# Tuning a minibinder against pyridoxamine 5'-phosphate oxidase

The target is pyridoxamine 5'-phosphate oxidase from Alphaproteobacteria: MLRAEHPSTPSEELAERRGWTGPTLADGVLTAELAEFCQSGLSIVLASSDAARRPVVGRGLACRIDADGRIRVTYREAPNLALQQALAAGAPVAATFTKPYSHRSIQLKAPRAEIVRPAPPDGPATFVQASAFRDELISVGYTETLASGYTRFEPHELAALEFLPESAFVQTPGPSAGSALTP

The starting design is a 90-residue minibinder: FSFLFNFLDDGDFPESEAAYAFSRLFILSMLDIVDYYQERGETEGLPEEAVERLNAALEKLEEAEENGELDDFDFDDLGLEEIADMDEDN

Here is the predicted structure of the unmutated complex.
Amino acid sequence: MLRAEHPSTPSEELAERRGWTGPTLADGVLTAELAEFCQSGLSIVLASSDAARRPVVGRGLACRIDADGRIRVTYREAPNLALQQALAAGAPVAATFTKPYSHRSIQLKAPRAEIVRPAPPDGPATFVQASAFRDELISVGYTETLASGYTRFEPHELAALEFLPESAFVQTPGPSAGSALTP
Amino acid sequence: FSFLFNFLDDGDFPESEAAYAFSRLFILSMLDIVDYYQERGETEGLPEEAVERLNAALEKLEEAEENGELDDFDFDDLGLEEIADMDEDN
Repeated sequence: MLRAEHPSTPSEELAERRGWTGPTLADGVLTAELAEFCQSGLSIVLASSDAARRPVVGRGLACRIDADGRIRVTYREAPNLALQQALAAGAPVAATFTKPYSHRSIQLKAPRAEIVRPAPPDGPATFVQASAFRDELISVGYTETLASGYTRFEPHELAALEFLPESAFVQTPGPSAGSALTP
Repeated sequence: FSFLFNFLDDGDFPESEAAYAFSRLFILSMLDIVDYYQERGETEGLPEEAVERLNAALEKLEEAEENGELDDFDFDDLGLEEIADMDEDN
């Protein structure tokens, strides 16, 4: 029996955003609910472009969002060097946050991101969110071995990037996927 | 394993180049996992012939890119969802 999640379609997401009357961050780009969603157990895929304007992608492990809406994403550095180099060169960033079970997907974009030094809270915070994502992967059929491997990191491997999102999009599969989330 | 398909839209990149980039990310991520566990002798729970299947998928993908054939490439033919799904019987 499939569990129900909401929003589960692009039109439900758009309707939720249009009807939102609660707190927002980043000049209205994020609702407080979207910020909680992004910081839950879910997949984070990072994208940018190289000098030839071809896509460069990587995997994030966790994110924290401050009171101003600035997003800090932690990731394992070695497998993400090409993405890191594109961002360091000033290319734009997209981060897509996806729940494995429901396929609910939100994409945040900014014209640039900063590569920043990891800080002491990054390890413990990443462990919490990555562990929640591991549990989500198990719930949708991954073995413990693959789920643990996919979400693994050692603290010394961590790097971080930061950006202030300027736009948000629903990417949940369905009609109107890709639409901007605006008040 | 559908979350791999929801991270870029056509407005940023040609669809085939985006699909190439994400398919490659998945294959390399899975090879990293398999390598990690093989080095530790902890291979229970890994898909049978995982390295062989993943390298075959990578070769198909990279040949299509080298030959300029991504616009006509069938990304479903890589078998990536089947590799992920084989683990539920672990």

The target's site spans strands carrying V45, P55, V57 and T96, a loop at G141–T143, and a helix bearing L146, G149 and Y150. It also includes the positively charged R54, R59, R76, K109 and R152. The binder meets it mainly through its N-terminal stretch and helix 2.

Every structure and outcome here is computed, and none is measured. Each design is built on and compared with the template, the best design so far.

## Design 1: F1H

What happens when histidine replaces the binder's first phenylalanine?

Result: The design ranks about level, and the template stays. F1 rests against target Y142, whereas the more polar H1 finds no steady partner. Binder D12 also loses its salt bridge to target K109, suggesting that neither contact is essential.

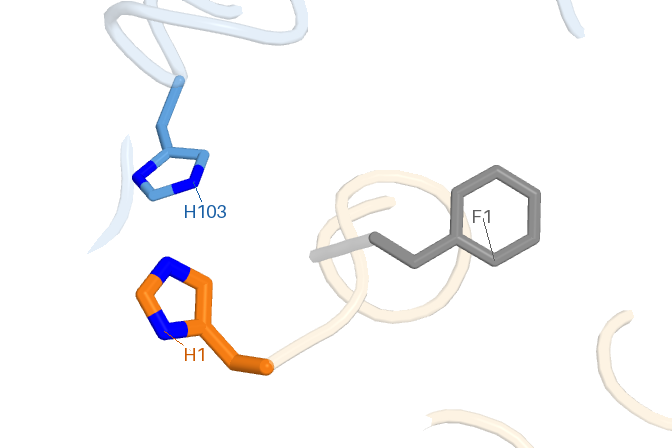
F1H near target H103, with the old binder overlaid on the new pose (old side chain gray, new orange, target residues blue). Here and below, any dashes link polar atoms that lie close in one sampled model; the text follows the consensus of the predictions, so the two can differ.

## Design 2: D87Q and N90Q

How do two glutamines near the binder's C-terminus fare?

Result: Predicted binding hardly changes, so neither is kept. Position 87, in helix 4, trades target L146 for T143, while position 90 loses its faint contact with T143. The pose shifts and some N-terminal contacts disappear, at no evident net cost.

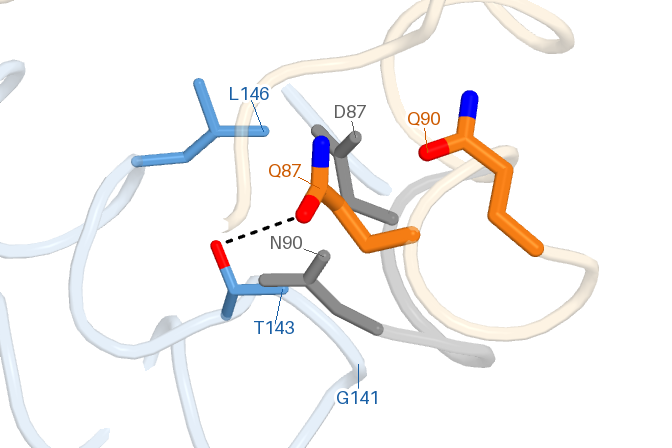
D87Q and N90Q with target G141, T143 and L146.

## Design 3: E88K

What does reversing a charge in the binder's tail do?

Result: The modelled interface improves, and E88K joins the template. E88 only grazes target G141, but K88 lies against both G141 and Y142, perhaps because its longer hydrocarbon stem suits that loop. Binder S29 and M30 also gain contact with target Y150, and binder I33 reaches target L146 as binder P47 leaves it.

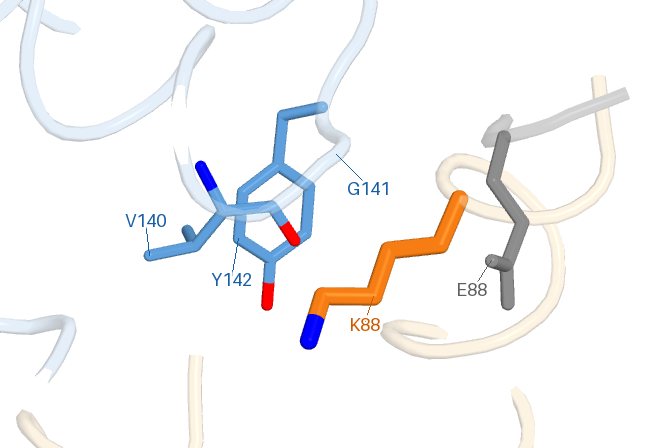
E88K beside target V140, G141 and Y142.

## Design 4: I33K and D87P

What about lysine in helix 2 together with proline in helix 4?

Result: This design ranks far lower and is dropped. In the template, I33 sits against target L146, G149 and Y150, and D87 hydrogen-bonds to target T143. The variant cannot be placed reliably. Lysine may force a charge into a hydrophobic patch, and proline may distort the backbone, but their effects cannot be separated.

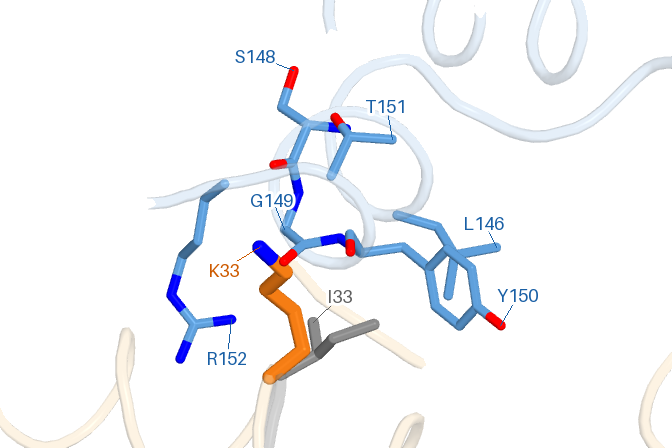
I33K overlaid on the earlier pose, near target L146, G149, Y150 and R152.

## Design 5: D9F

How does an aromatic ring do in the binder's loop after helix 1?

Result: The modelled interaction is about as strong as before, and D9 stays. The aspartate brushes target Q107 and Q171, while F9 leans on target A47. Nearby binder residues gain contacts, but binder I33 loses target L146, so the changes may cancel.

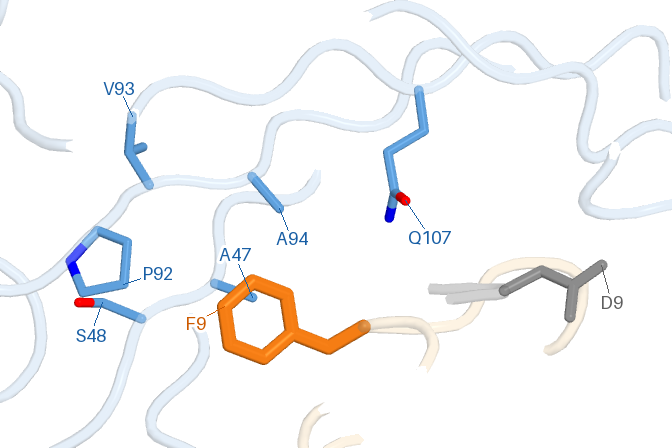
D9F near target A47, A94 and Q107, with the old binder overlaid on the new pose.

## Design 6: D87T and K88S

What if both positions carry small hydroxyl side chains?

Result: The ranking holds steady, leaving the template unchanged. T87 keeps contact with target L146 and bonds to target T143 backbone to backbone, replacing the hydrogen bonds of D87. S88 swaps lysine's packing for a hydrogen bond to the backbone of target G141. The tail seems to have alternative ways to hold this loop.

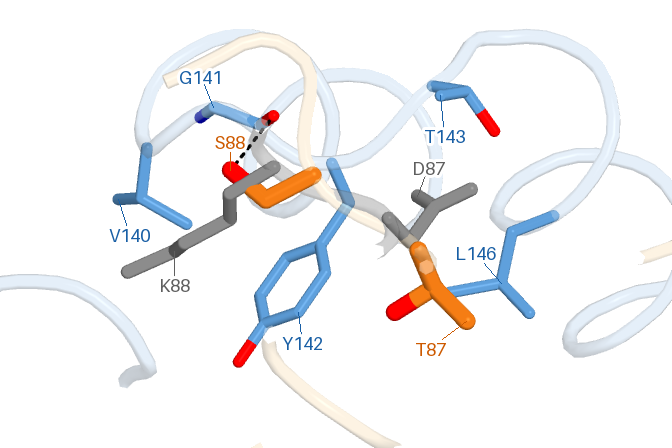
D87T and K88S with target G141, Y142, T143 and L146.

## Design 7: D9S

Does serine at binder position 9 make a difference?

Result: Little changes in predicted binding, and the mutation is set aside. S9 hydrogen-bonds to target K109, where D9 only skims target Q107 and Q171. Such a bond may be worth little when water competes for both partners.

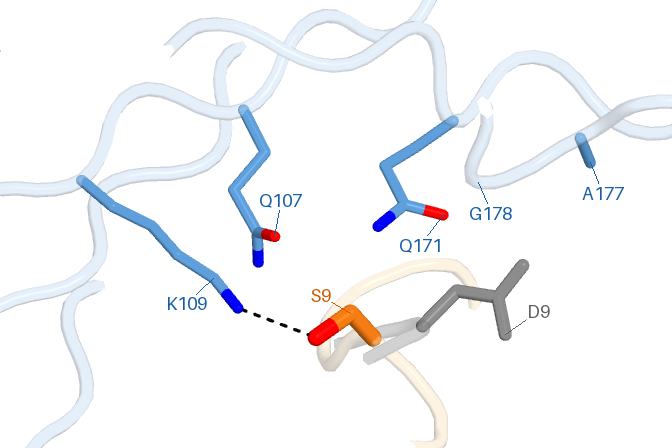
D9S near target Q107, K109 and Q171.

## Design 8: E17I

What follows when a helix 2 glutamate becomes isoleucine?

Result: The design ranks alongside the template, which keeps E17. Both side chains touch target P55, so glutamate's carbon stem may already supply what the proline ring needs.

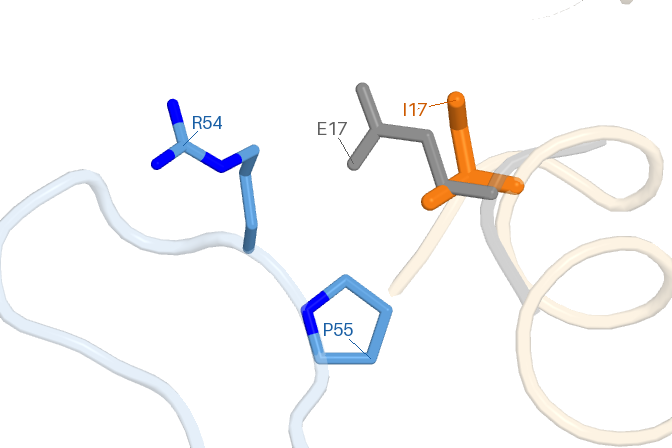
E17I beside target R54 and P55.

## Design 9: D32V

And when a helix 2 aspartate becomes valine?

Result: D32V is predicted to weaken binding sharply and is discarded. D32 forms salt bridges with target R76 and R152, which valine cannot do, and the variant has no dependable bound position. The charge pairing is probably an anchor for the interface.

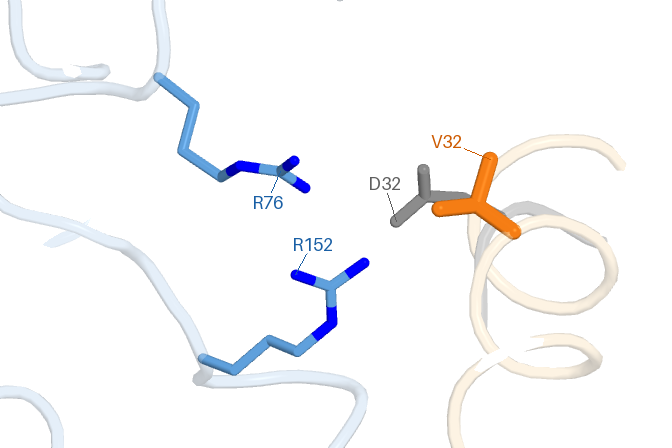
D32V with target R76 and R152.

## Design 10: I33V

What does trimming one carbon from binder I33 do?

Result: The modelled interaction gets stronger, and V33 enters the template. Valine touches the same target residues as isoleucine: L146, G149 and Y150. It may fit more comfortably, but the contacts do not explain the gain.

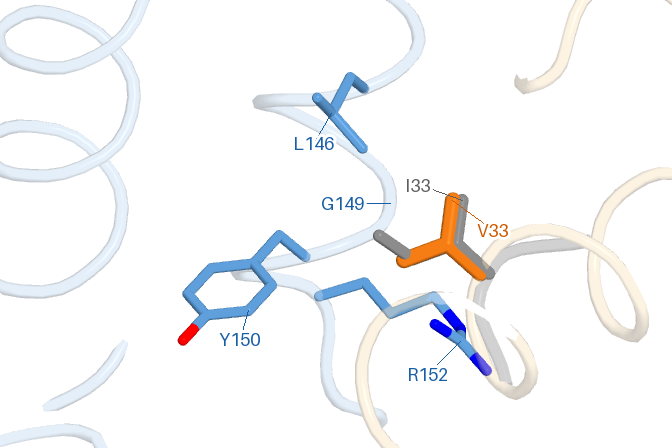
I33V with target L146, G149, Y150 and R152.

## Design 11: E65Q

How does the binder respond to losing a charge in helix 3?

Result: The modelled interface is much the same, so E65 remains. Its salt bridge with target R54 dwindles to a glancing contact with glutamine. This pairing appears much less important than those of binder D32.

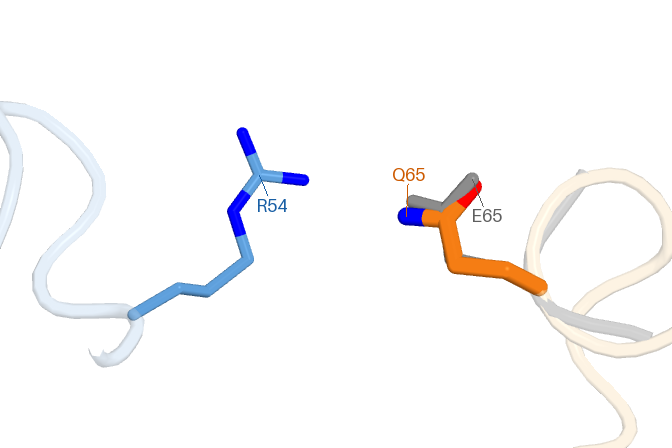
E65Q beside target R54.

## Design 12: L4W

What comes of placing tryptophan in helix 1?

Result: The design ranks about the same, and L4 stays. Leucine scarcely reaches target S43, V45 and Y150. W4 nestles against target L137, Y142 and Y150 and hydrogen-bonds to Y142, while binder D9 gains a salt bridge to target K109. Why these additions bring no gain is unclear.

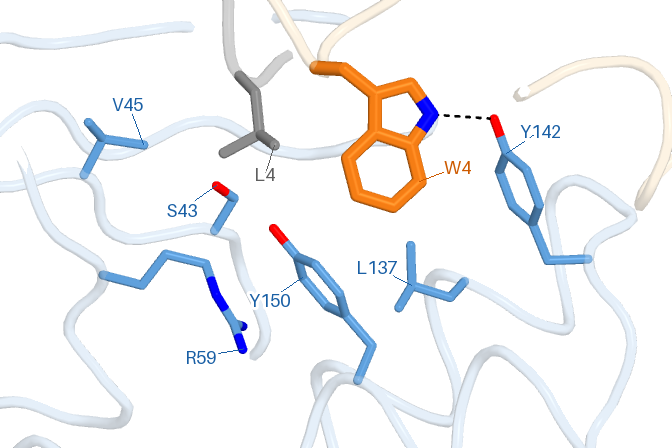
L4W among target S43, V45, L137, Y142 and Y150.

## Design 13: D87F

How does phenylalanine compare with aspartate in helix 4?

Result: D87F is predicted to boost binding and is carried forward. Both residues touch target L146, but F87 hydrogen-bonds to target T143 through its own backbone. Binder D89 gains a backbone bond to target G141, and binder D32 one to target R152, though binder K88 loses a bond to target V140.

T87 also bonds through its backbone in design 6, with no gain when paired with K88S. The ring's hydrophobic match to L146 may therefore matter too.

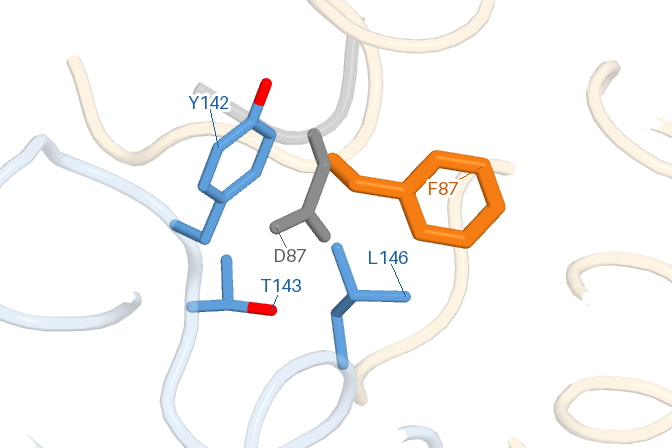
D87F with target Y142, T143 and L146.

## Design 14: F7A and F22I

What happens when two binder phenylalanines shrink, one in a loop and one in helix 2?

Result: The design ranks higher and becomes the template. F7 only brushes target Q107, whereas A7 settles against target V45 and T96, its backbone hydrogen-bonding to T96. Position 22 goes from no stable contact to grazing V45, and binder L8 reaches target V57. Less bulk may let the loop approach the strands, though neither mutation can be credited alone.

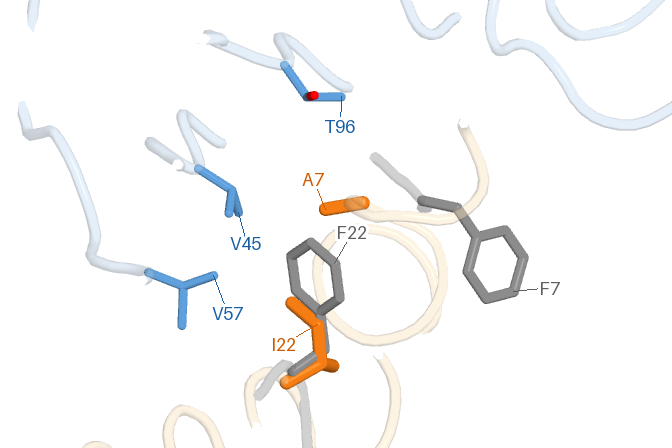
F7A and F22I with target V45, V57 and T96.

## Design 15: D10Q

Does a longer, neutral side chain at binder loop position 10 matter?

Result: Predicted binding is essentially unchanged, and D10 is retained. Its hydrogen bond to target Q107 gives way to a faint contact with target K109, suggesting that the bond is dispensable.

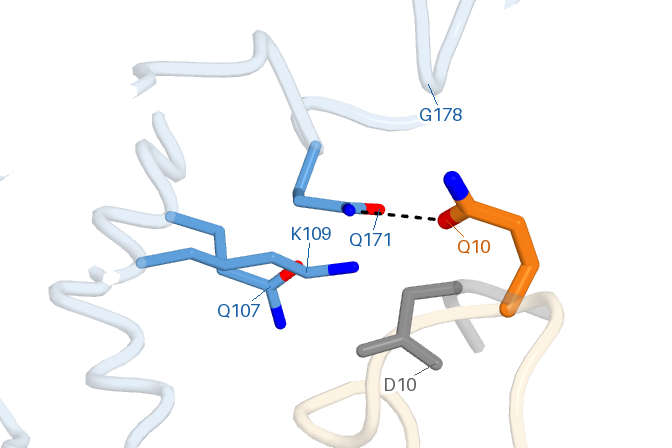
D10Q near target Q107, K109 and Q171.

## The final design

Design 14 is the best overall and ranks far higher than the start, with a confidently predicted interface. It carries F7A, F22I, I33V, D87F and E88K.

Its sequence is: FSFLFNALDDGDFPESEAAYAISRLFILSMLDVVDYYQERGETEGLPEEAVERLNAALEKLEEAEENGELDDFDFDDLGLEEIADMFKDN

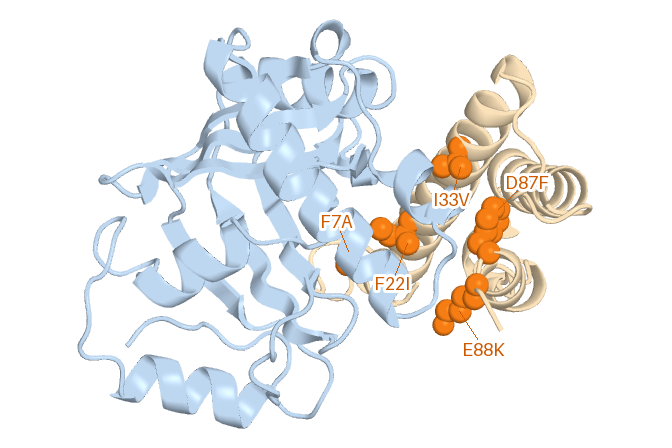
The final complex, with the target pale blue, the binder pale orange and side chains that differ from the start as orange spheres.

## What this target wants from a binder

The predictions favor a helix 2 with aspartate at position 32, paired with target R76 and R152, and a compact hydrophobic residue at 33, against target L146, G149 and Y150. Binder F3, F13, A21, L25 and Y37 supply further contacts, though these positions are never varied.

Near the binder's C-terminus, they favor phenylalanine at 87 and lysine at 88, with backbone hydrogen bonds to target G141 and T143. Facing the target's strands, binder A7 and I22 together outrank two phenylalanines.

The predictions argue against replacing the acid at 32 with a hydrophobic residue, or combining lysine at 33 with proline at 87. The mutations tried at binder positions 1, 4, 9, 10, 17 and 65 make little difference, even when they add contacts.